Side-chain swaps in a nanobody against a cupin domain

A tryptophan on one loop of the target, a cupin domain-containing protein, stood out at the binding site, where the starting nanobody met it with both CDR1 and CDR3. All structures and effects on binding here were computed from a model's assessment of the interface, and none was measured.

Target: MTNQDDVRSIRAALDSFEEHWSPRRLVSVNDYDVKVAKVQGEFTWHSHPDTDELFLVVSGSLVIQLRDGGGGGPVREVTLRPGEVFVVPRGVQHCPRADAETEIVLFEPRGTVNTGDTPSERTAQLRELD

Starting nanobody: EVQLQASGGGLVQAGGSLRLSCAASRSLDDLFRVGWYRQAPGKQRELVASITNQGKTNYPDSVKGRFAISRDNAENTVYLQMNSLKPEDTAVYYCNTVTLSFDSFWGQGTQVTVSS

Folding the sequences together gives this model.
């Protein structure tokens, strides 16, 4: 049974904090998290060998720098505007960048679900959006 | 999951110094950022210091020049050196990390009490 108390607002969550590169979990669906974040500047180059990662822009403009095939290939860029989504495929090296403050939604598997820890142990940790 | 173990809190006189430690269960190179936050009774949690895996540090004006964050990759530990402590620095101090998978984890707090 769902009710109004279970409704979460992307806008309200984003308005509740100012810190950049500090993701907040909005909701969970199965073993995936929907997270929100404010970003500005450049993250770091990385890849996720086993998972895809979805980016959605709420406001601003996000550039995702990408390198295919083990990181030796040419860098290419994908630019996301408000309302646009992009999935970084598993194994692809990437580095998000935002020249001005940009608000995003991420959808990706929970980081500790596959380590042998139970989800209840992880959810006992302090979370700012709860 | 990243487990963070904060330690080094205690009672110190105003003007004194204290060093907090945050030991991570994962290599610091796998964490994008480690930060120290504090929360005094009745107040919101606030950032005190952070350091990225590329060595970039960040401090609010309230502690800039008095606090220094550093990292020791060999021990997987991030330190907060707190100098010139004031009674206003009294709080529970928490360690937090943001991973390369863009997950956030918090350690348990350590109490710092600064007496006048």
């Amino acid at each position: 049974m769902t009710n109004q108390d279970d409704v979460r607002s992307i806008r309200a969550a984003l308005d509740s904090f100012e810190e950049h590169w500090s993701p907040r979990r909005l909701v969970s669906v199965n073993d995936y998290d929907v997270k929100v974040a404010k970003v500005q500047g450049e993250f770091t180059w990385h890849s996720h060998p086993d998972t895809d990662e979805l980016f959605l822009v709420v406001s601003g403009s996000l550039v995702i720098q990408l390198r295919d095939g083990g990181g030796g290939g040419p860098v290419r860029e994908v630019t996301l505007r408000p309302g646009e989504v992009f999935v970084v495929p598993r194994g692809v090296q990437h580095c998000p960048r935002a020249d001005a403050e940009t608000e995003i939604v991420l959808f990706e598997p929970r980081g500790t679900v596959n380590t042998g820890d139970t989800p209840s142990e992880r959810t006992a940790q302090l979370r700012e959006l709860d | 999951e990243v487990q963070l173990q904060a330690s080094g809190g205690g009672l110190v006189q105003a003007g004194g110094s204290l060093r907090l430690s945050c030991a991570a269960s994962r290599s610091l190179d796998d964490l994008f950022r480690v930060g120290w936050y504090r929360q005094a009774p009745g107040k919101q949690r606030e950032l005190v210091a952070s350091i990225t895996n590329q060595g970039k540090t960040n401090y609010p004006d309230s502690v800039k020049g008095r606090f220094a964050i550093s990292r020791d990759n060999a021990e997987n530990t991030v330190y907060l050196q707190m100098n010139s402590l004031k009674p206003e620095d009294t709080a529970v101090y928490y360690c937090n990390t943001v991973t390369l998978s863009f997950d956030s984890f918090w350690g348990q707090g350590t109490q710092v009490t600064v007496s006048s």

Residues were numbered sequentially along each chain, without an antibody numbering scheme. The binder's Phe32, Arg33 and Phe102 surrounded that tryptophan, the target's Trp21. This sequence served as the initial working design.

Phe32 to Leu, Arg33 to Tyr and Thr99 to Ser were together computed to be negative for binding. No reliable pose emerged. Phe32 had rested against the target's Trp21, Phe43 and Thr44, and Arg33 had hydrogen-bonded to the backbone at His20 and Trp21, whereas Thr99 only grazed Phe43.

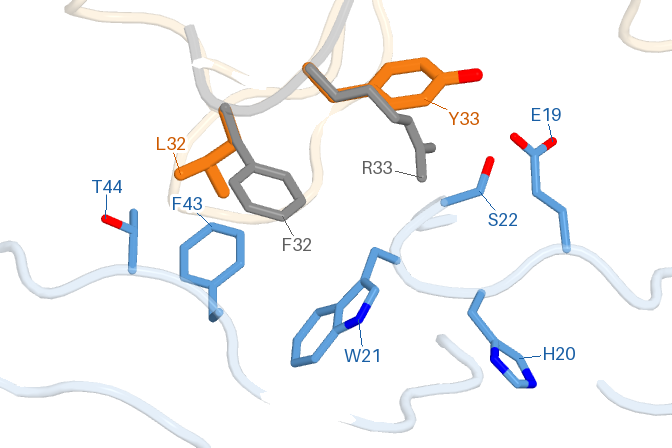
Arg33 to Tyr and Phe32 to Leu overlaid on the earlier pose near target Trp21 and Phe43, with old side chains gray, new ones orange and target residues blue. In every panel, a dashed line is a polar contact in that particular model; the text counts only contacts that most of the models share.

The design with Arg33 to Thr, Asn53 to Leu and Leu100 to Phe looked like a step backward in the prediction. Its placement was uncertain. Threonine was probably too short for Arg33's backbone bonds, and phenylalanine may have crowded Leu100's seat on the target's Phe43, but neither was tested alone.

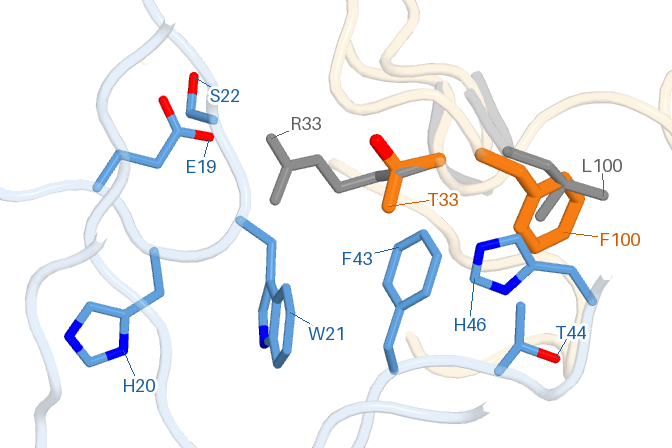
Leu100 to Phe and Arg33 to Thr overlaid on the earlier pose near target Trp21, Phe43 and His46.

Ser101 to Arg, Phe102 to Tyr and Phe105 to Ser seemed unfavorable to predicted binding. The model found no dependable pose. Phe102 had occupied a hydrophobic pocket formed by the target's Trp21, Pro23, Ala37, Phe43 and Leu106, where an added hydroxyl might have lacked a partner.

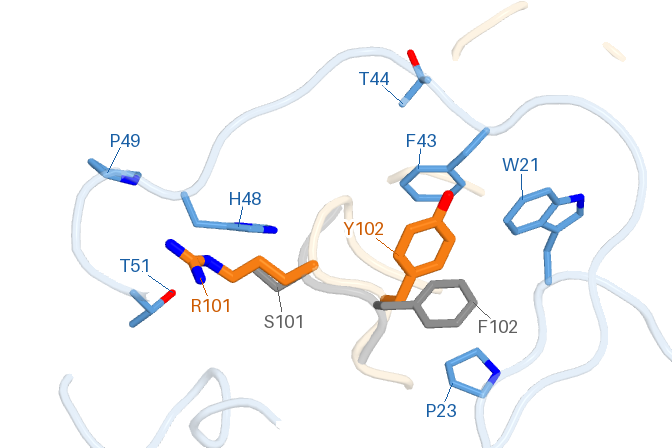
Phe102 to Tyr and Ser101 to Arg overlaid on the earlier pose near target Trp21, Pro23 and Phe43.

Phe102 to Trp was computed to be positive for binding and entered the working design. In a shifted pose, the larger ring kept the old contacts, reached the target's Val39, Phe55, Ile104 and Glu108, and hydrogen-bonded to Glu53. The indole apparently filled the pocket more completely while offering its NH to a carboxylate. The binder's Gln54 also gained a bond to the target's Phe43 backbone.

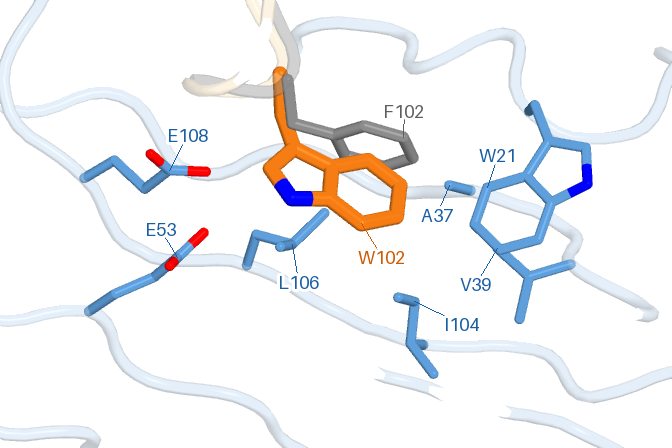
Phe102 to Trp among target Trp21, Val39, Glu53, Ile104 and Leu106.

The Leu100 to Asp mutant looked like a large step backward in modelled binding. Leucine had packed against the target's Phe43, Thr44 and His46, and aspartate gave no trustworthy pose. A short, charged side chain probably paid to shed water without replacing that packing.

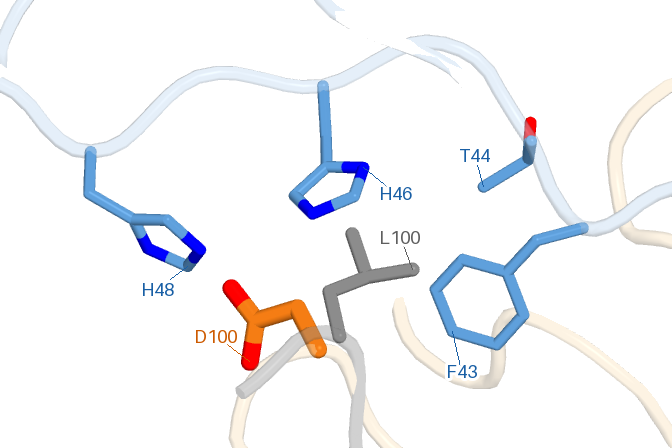
Leu100 to Asp beside target Phe43, Thr44 and His46.

Phe32 to Tyr with Asn53 to Asp appeared strongly unfavorable to predicted binding. The complex could not be placed with confidence. The swaps added a hydroxyl by the target's Trp21 and Phe43 and a charge near Thr44, either of which might have been poorly accommodated.

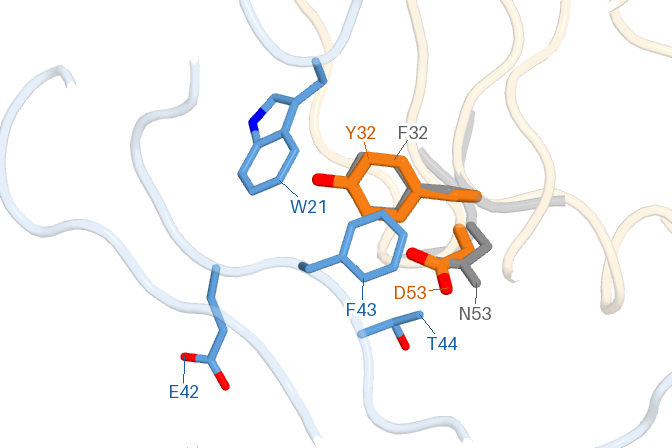
Phe32 to Tyr and Asn53 to Asp overlaid on the earlier pose near target Trp21, Phe43 and Thr44.

Against the working design, Trp102 to Tyr was computed to be strongly negative for binding. No reliable pose remained. Although aromatic and able to donate a hydrogen bond, tyrosine presumably could not match the indole's breadth or its geometry toward the target's Glu53.

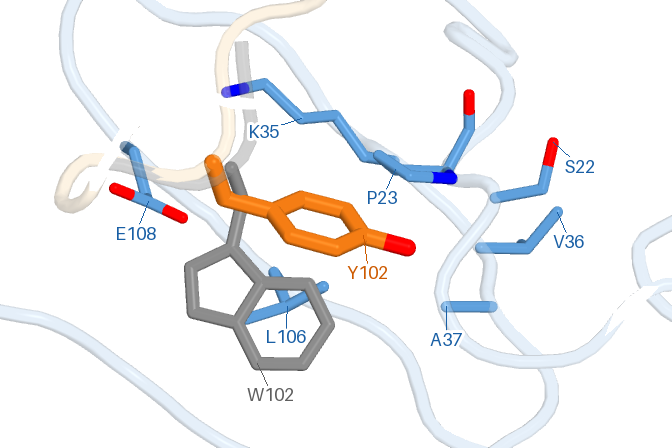
Trp102 to Tyr overlaid on the earlier pose near target Pro23, Ala37 and Leu106.

Leu100 to Phe with Trp102 to Leu looked like a major setback in the prediction. The pose was unresolved. Both CDR3 positions stayed hydrophobic, suggesting that the pocket and the target's neighboring Phe43 and His46 also demanded the proper shape.

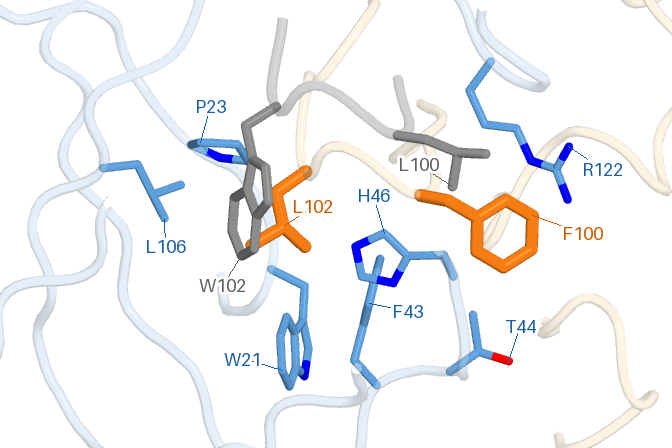
Trp102 to Leu and Leu100 to Phe near target Trp21, Phe43, His46 and Leu106.

Trp102 to Leu alone seemed highly unfavorable to predicted binding. In a shifted pose, leucine kept the backbone bond to the target's Lys35 but packed only on Trp21, Phe43 and Leu106. The Glu53 bond was lost, and the pocket was evidently underfilled.

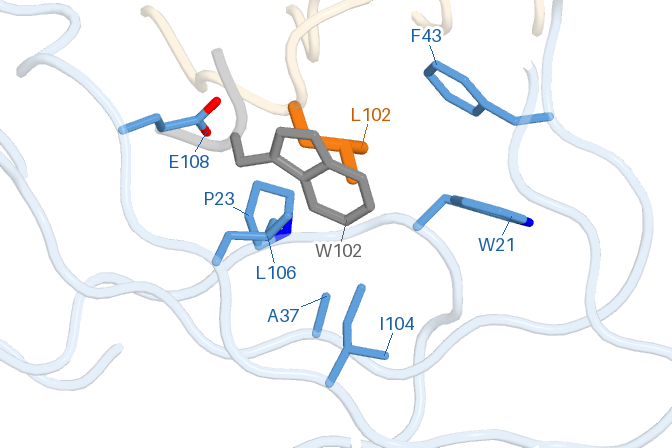
Trp102 to Leu among target Trp21, Ala37, Phe43 and Leu106.

Asp30 to Tyr and Asn53 to Val were jointly computed to be positive for binding, and both were carried forward. Tyr30 reached the target's Thr115, where aspartate had made no lasting contact, and Val53 packed on Thr44, which asparagine had only brushed. The shifted pose also brought the binder's Leu100 and Ser101 against the target's Asn114 and Thr112, respectively. The added packing plausibly helped, though credit could not be divided.

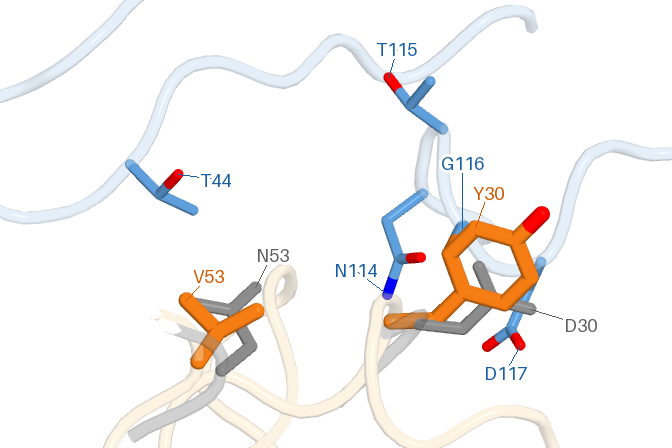
Asp30 to Tyr and Asn53 to Val near target Thr44 and Thr115.

The Asp103 to Asn mutant looked like a wash in the prediction and was not kept. A salt bridge to the target's Lys35 became a hydrogen bond, while a like-charge approach to the target's Asp33 disappeared. The two effects may have cancelled.

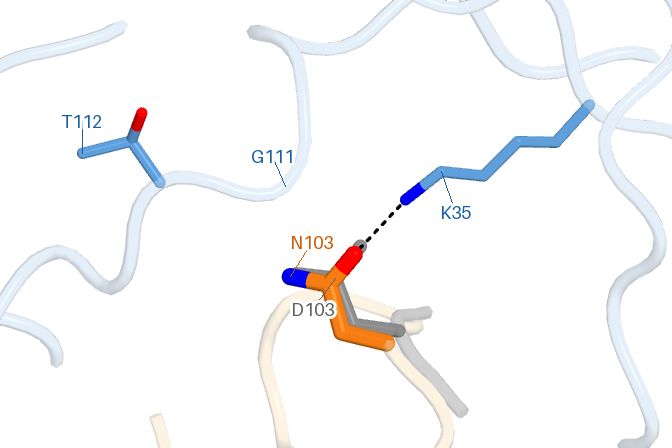
Asp103 to Asn near target Lys35 and Thr112.

Arg26 to Tyr with Phe32 to Trp seemed unfavorable to modelled binding. Tyr26 found the target's Leu126, and Trp32 added Thr44 to its contacts with Trp21 and Phe43. However, the binder's Leu100 lost its packing on Thr44 and its backbone bond to His46, so the added bulk may have unsettled CDR3.

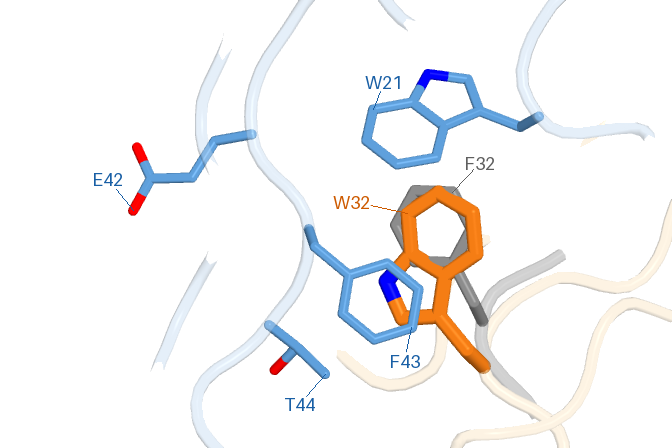
Phe32 to Trp beside target Trp21, Phe43 and Thr44.

The computed effect of Arg33 to Met on binding was flat, and the working design stood. Arginine had formed a salt bridge with the target's Glu19 and a bond to the Trp21 backbone, whereas methionine simply packed on Trp21. Nonpolar contact apparently made up for the polar ones.

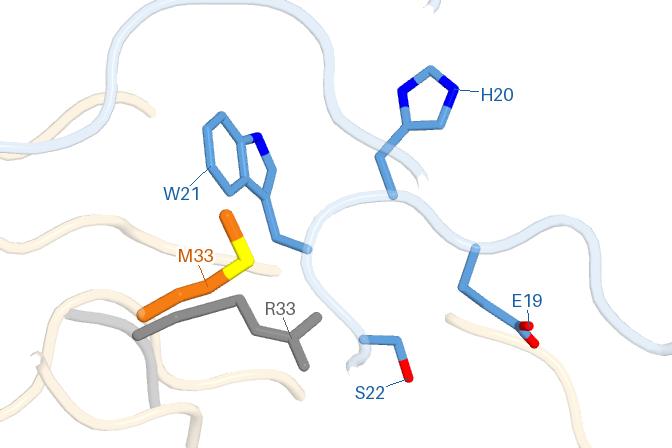
Arg33 to Met beside target Glu19 and Trp21.

Val53 to Glu, Ser101 to Gly and Trp102 to Met together looked like a large predicted loss. No credible pose resulted. The swaps put a charge by the target's Thr44, removed a side chain that had contacted Thr112, and withdrew the indole from its pocket. Earlier replacements of Trp102 suggested that the last could have sufficed.

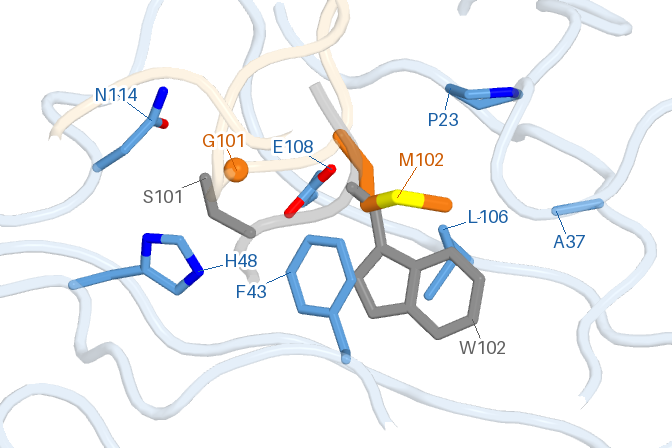
Trp102 to Met and Ser101 to Gly near target Ala37, Phe43, Leu106 and Asn114.

Tyr30 to Ser, Gln54 to Trp and Leu100 to Gln appeared strongly unfavorable to predicted binding. The pose was again uncertain. The original side chains had touched the target's Thr115, bonded to the Phe43 backbone and covered Phe43 and His46, respectively, so any of the swaps could have contributed.

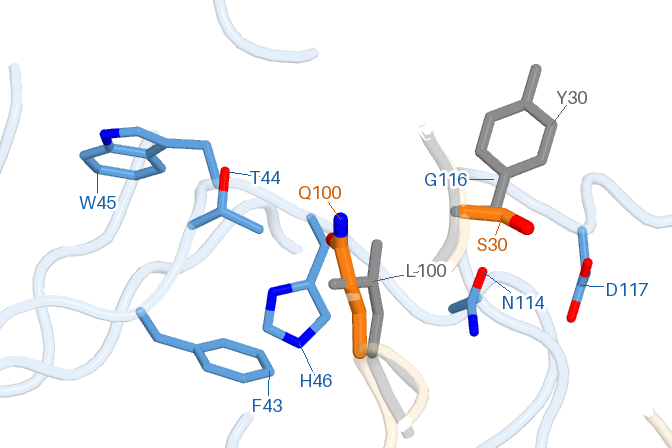
Leu100 to Gln and Tyr30 to Ser overlaid on the earlier pose near target Phe43, His46 and Asn114.

Tyr30 to His, Phe32 to Trp and Leu100 to Thr were computed to be sharply negative for binding. The pose moved, and His30 made no steady contact. Trp32 added the target's Thr44, but Thr100 held only His46, giving up Phe43, Thr44 and Asn114. Threonine was probably too small to span that surface.

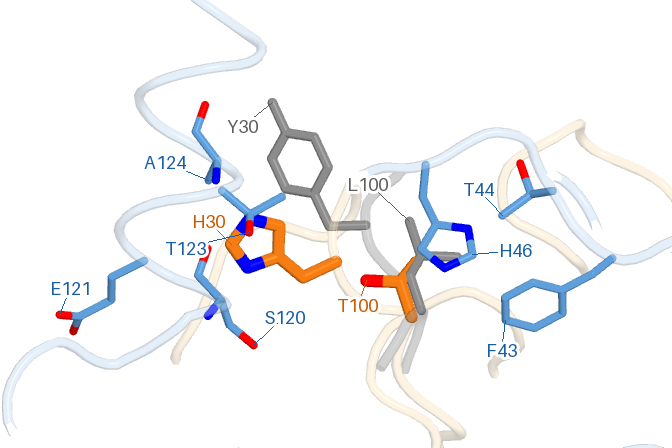
Leu100 to Thr and Tyr30 to His near target Phe43, Thr44 and His46.

The design combining Arg33 to Met, Asp103 to Asn and Ser104 to Leu looked like an improvement in the prediction and became the working design. Met33 packed on the target's Trp21 and Asn103 bonded to Lys35. Leu104 lay against Ser22 and Pro23, where serine had made no steady contact. Since the first two swaps had each been neutral, leucine was the likeliest contributor, although the pose shifted and the swaps may have cooperated.

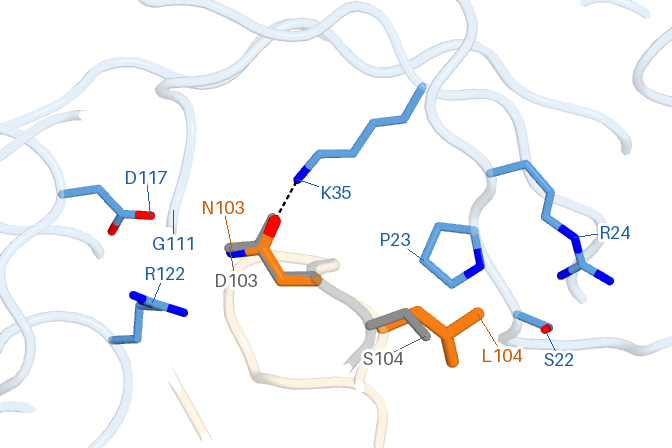
Asp103 to Asn and Ser104 to Leu near target Ser22, Pro23 and Lys35.

Tyr30 to Ile with Phe32 to Leu seemed unfavorable to predicted binding. Tyr30 no longer touched the target steadily, nor did Ile30. Leu32 kept the target's Trp21 and Phe43 but lost Thr44. In the shifted pose, the binder's Leu100 left Phe43 and Ser101 lost its bond to Lys35, suggesting that the ring at position 32 had helped seat CDR3.

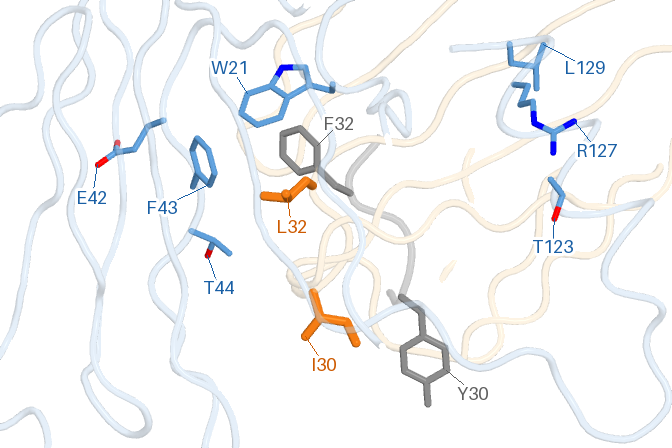
Phe32 to Leu and Tyr30 to Ile near target Trp21, Phe43 and Thr44.

The best design overall carried Tyr30, Met33, Val53, Trp102, Asn103 and Leu104. It was predicted to bind far better than the start, with a confidently modelled interface.

Final nanobody: EVQLQASGGGLVQAGGSLRLSCAASRSLDYLFMVGWYRQAPGKQRELVASITVQGKTNYPDSVKGRFAISRDNAENTVYLQMNSLKPEDTAVYYCNTVTLSWNLFWGQGTQVTVSS

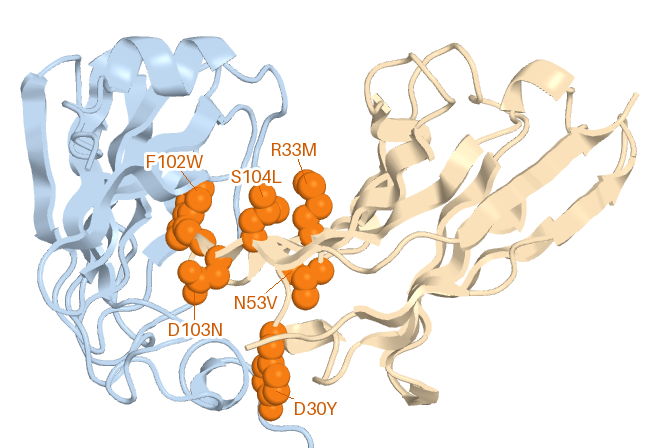
The final complex, with the target pale blue, the binder pale orange and side chains that differ from the start as orange spheres.

Above all, the predictions favored tryptophan at binder position 102, filling the target's hydrophobic pocket and bonding to Glu53. Around it they favored Leu100 on the target's Phe43 and His46, Phe32 across Trp21, Phe43 and Thr44, and CDR3 backbone bonds to Lys35 and His46. Nonpolar side chains at binder positions 53 and 104 suited the target's Thr44 and Pro23, though neither was tested alone, and positions 33 and 103 did not need their charges. The predictions argued against smaller residues at 102 and a charge at 100, and, from combined swaps only, against other replacements of Leu100 or Phe32 and acidic residues at 53.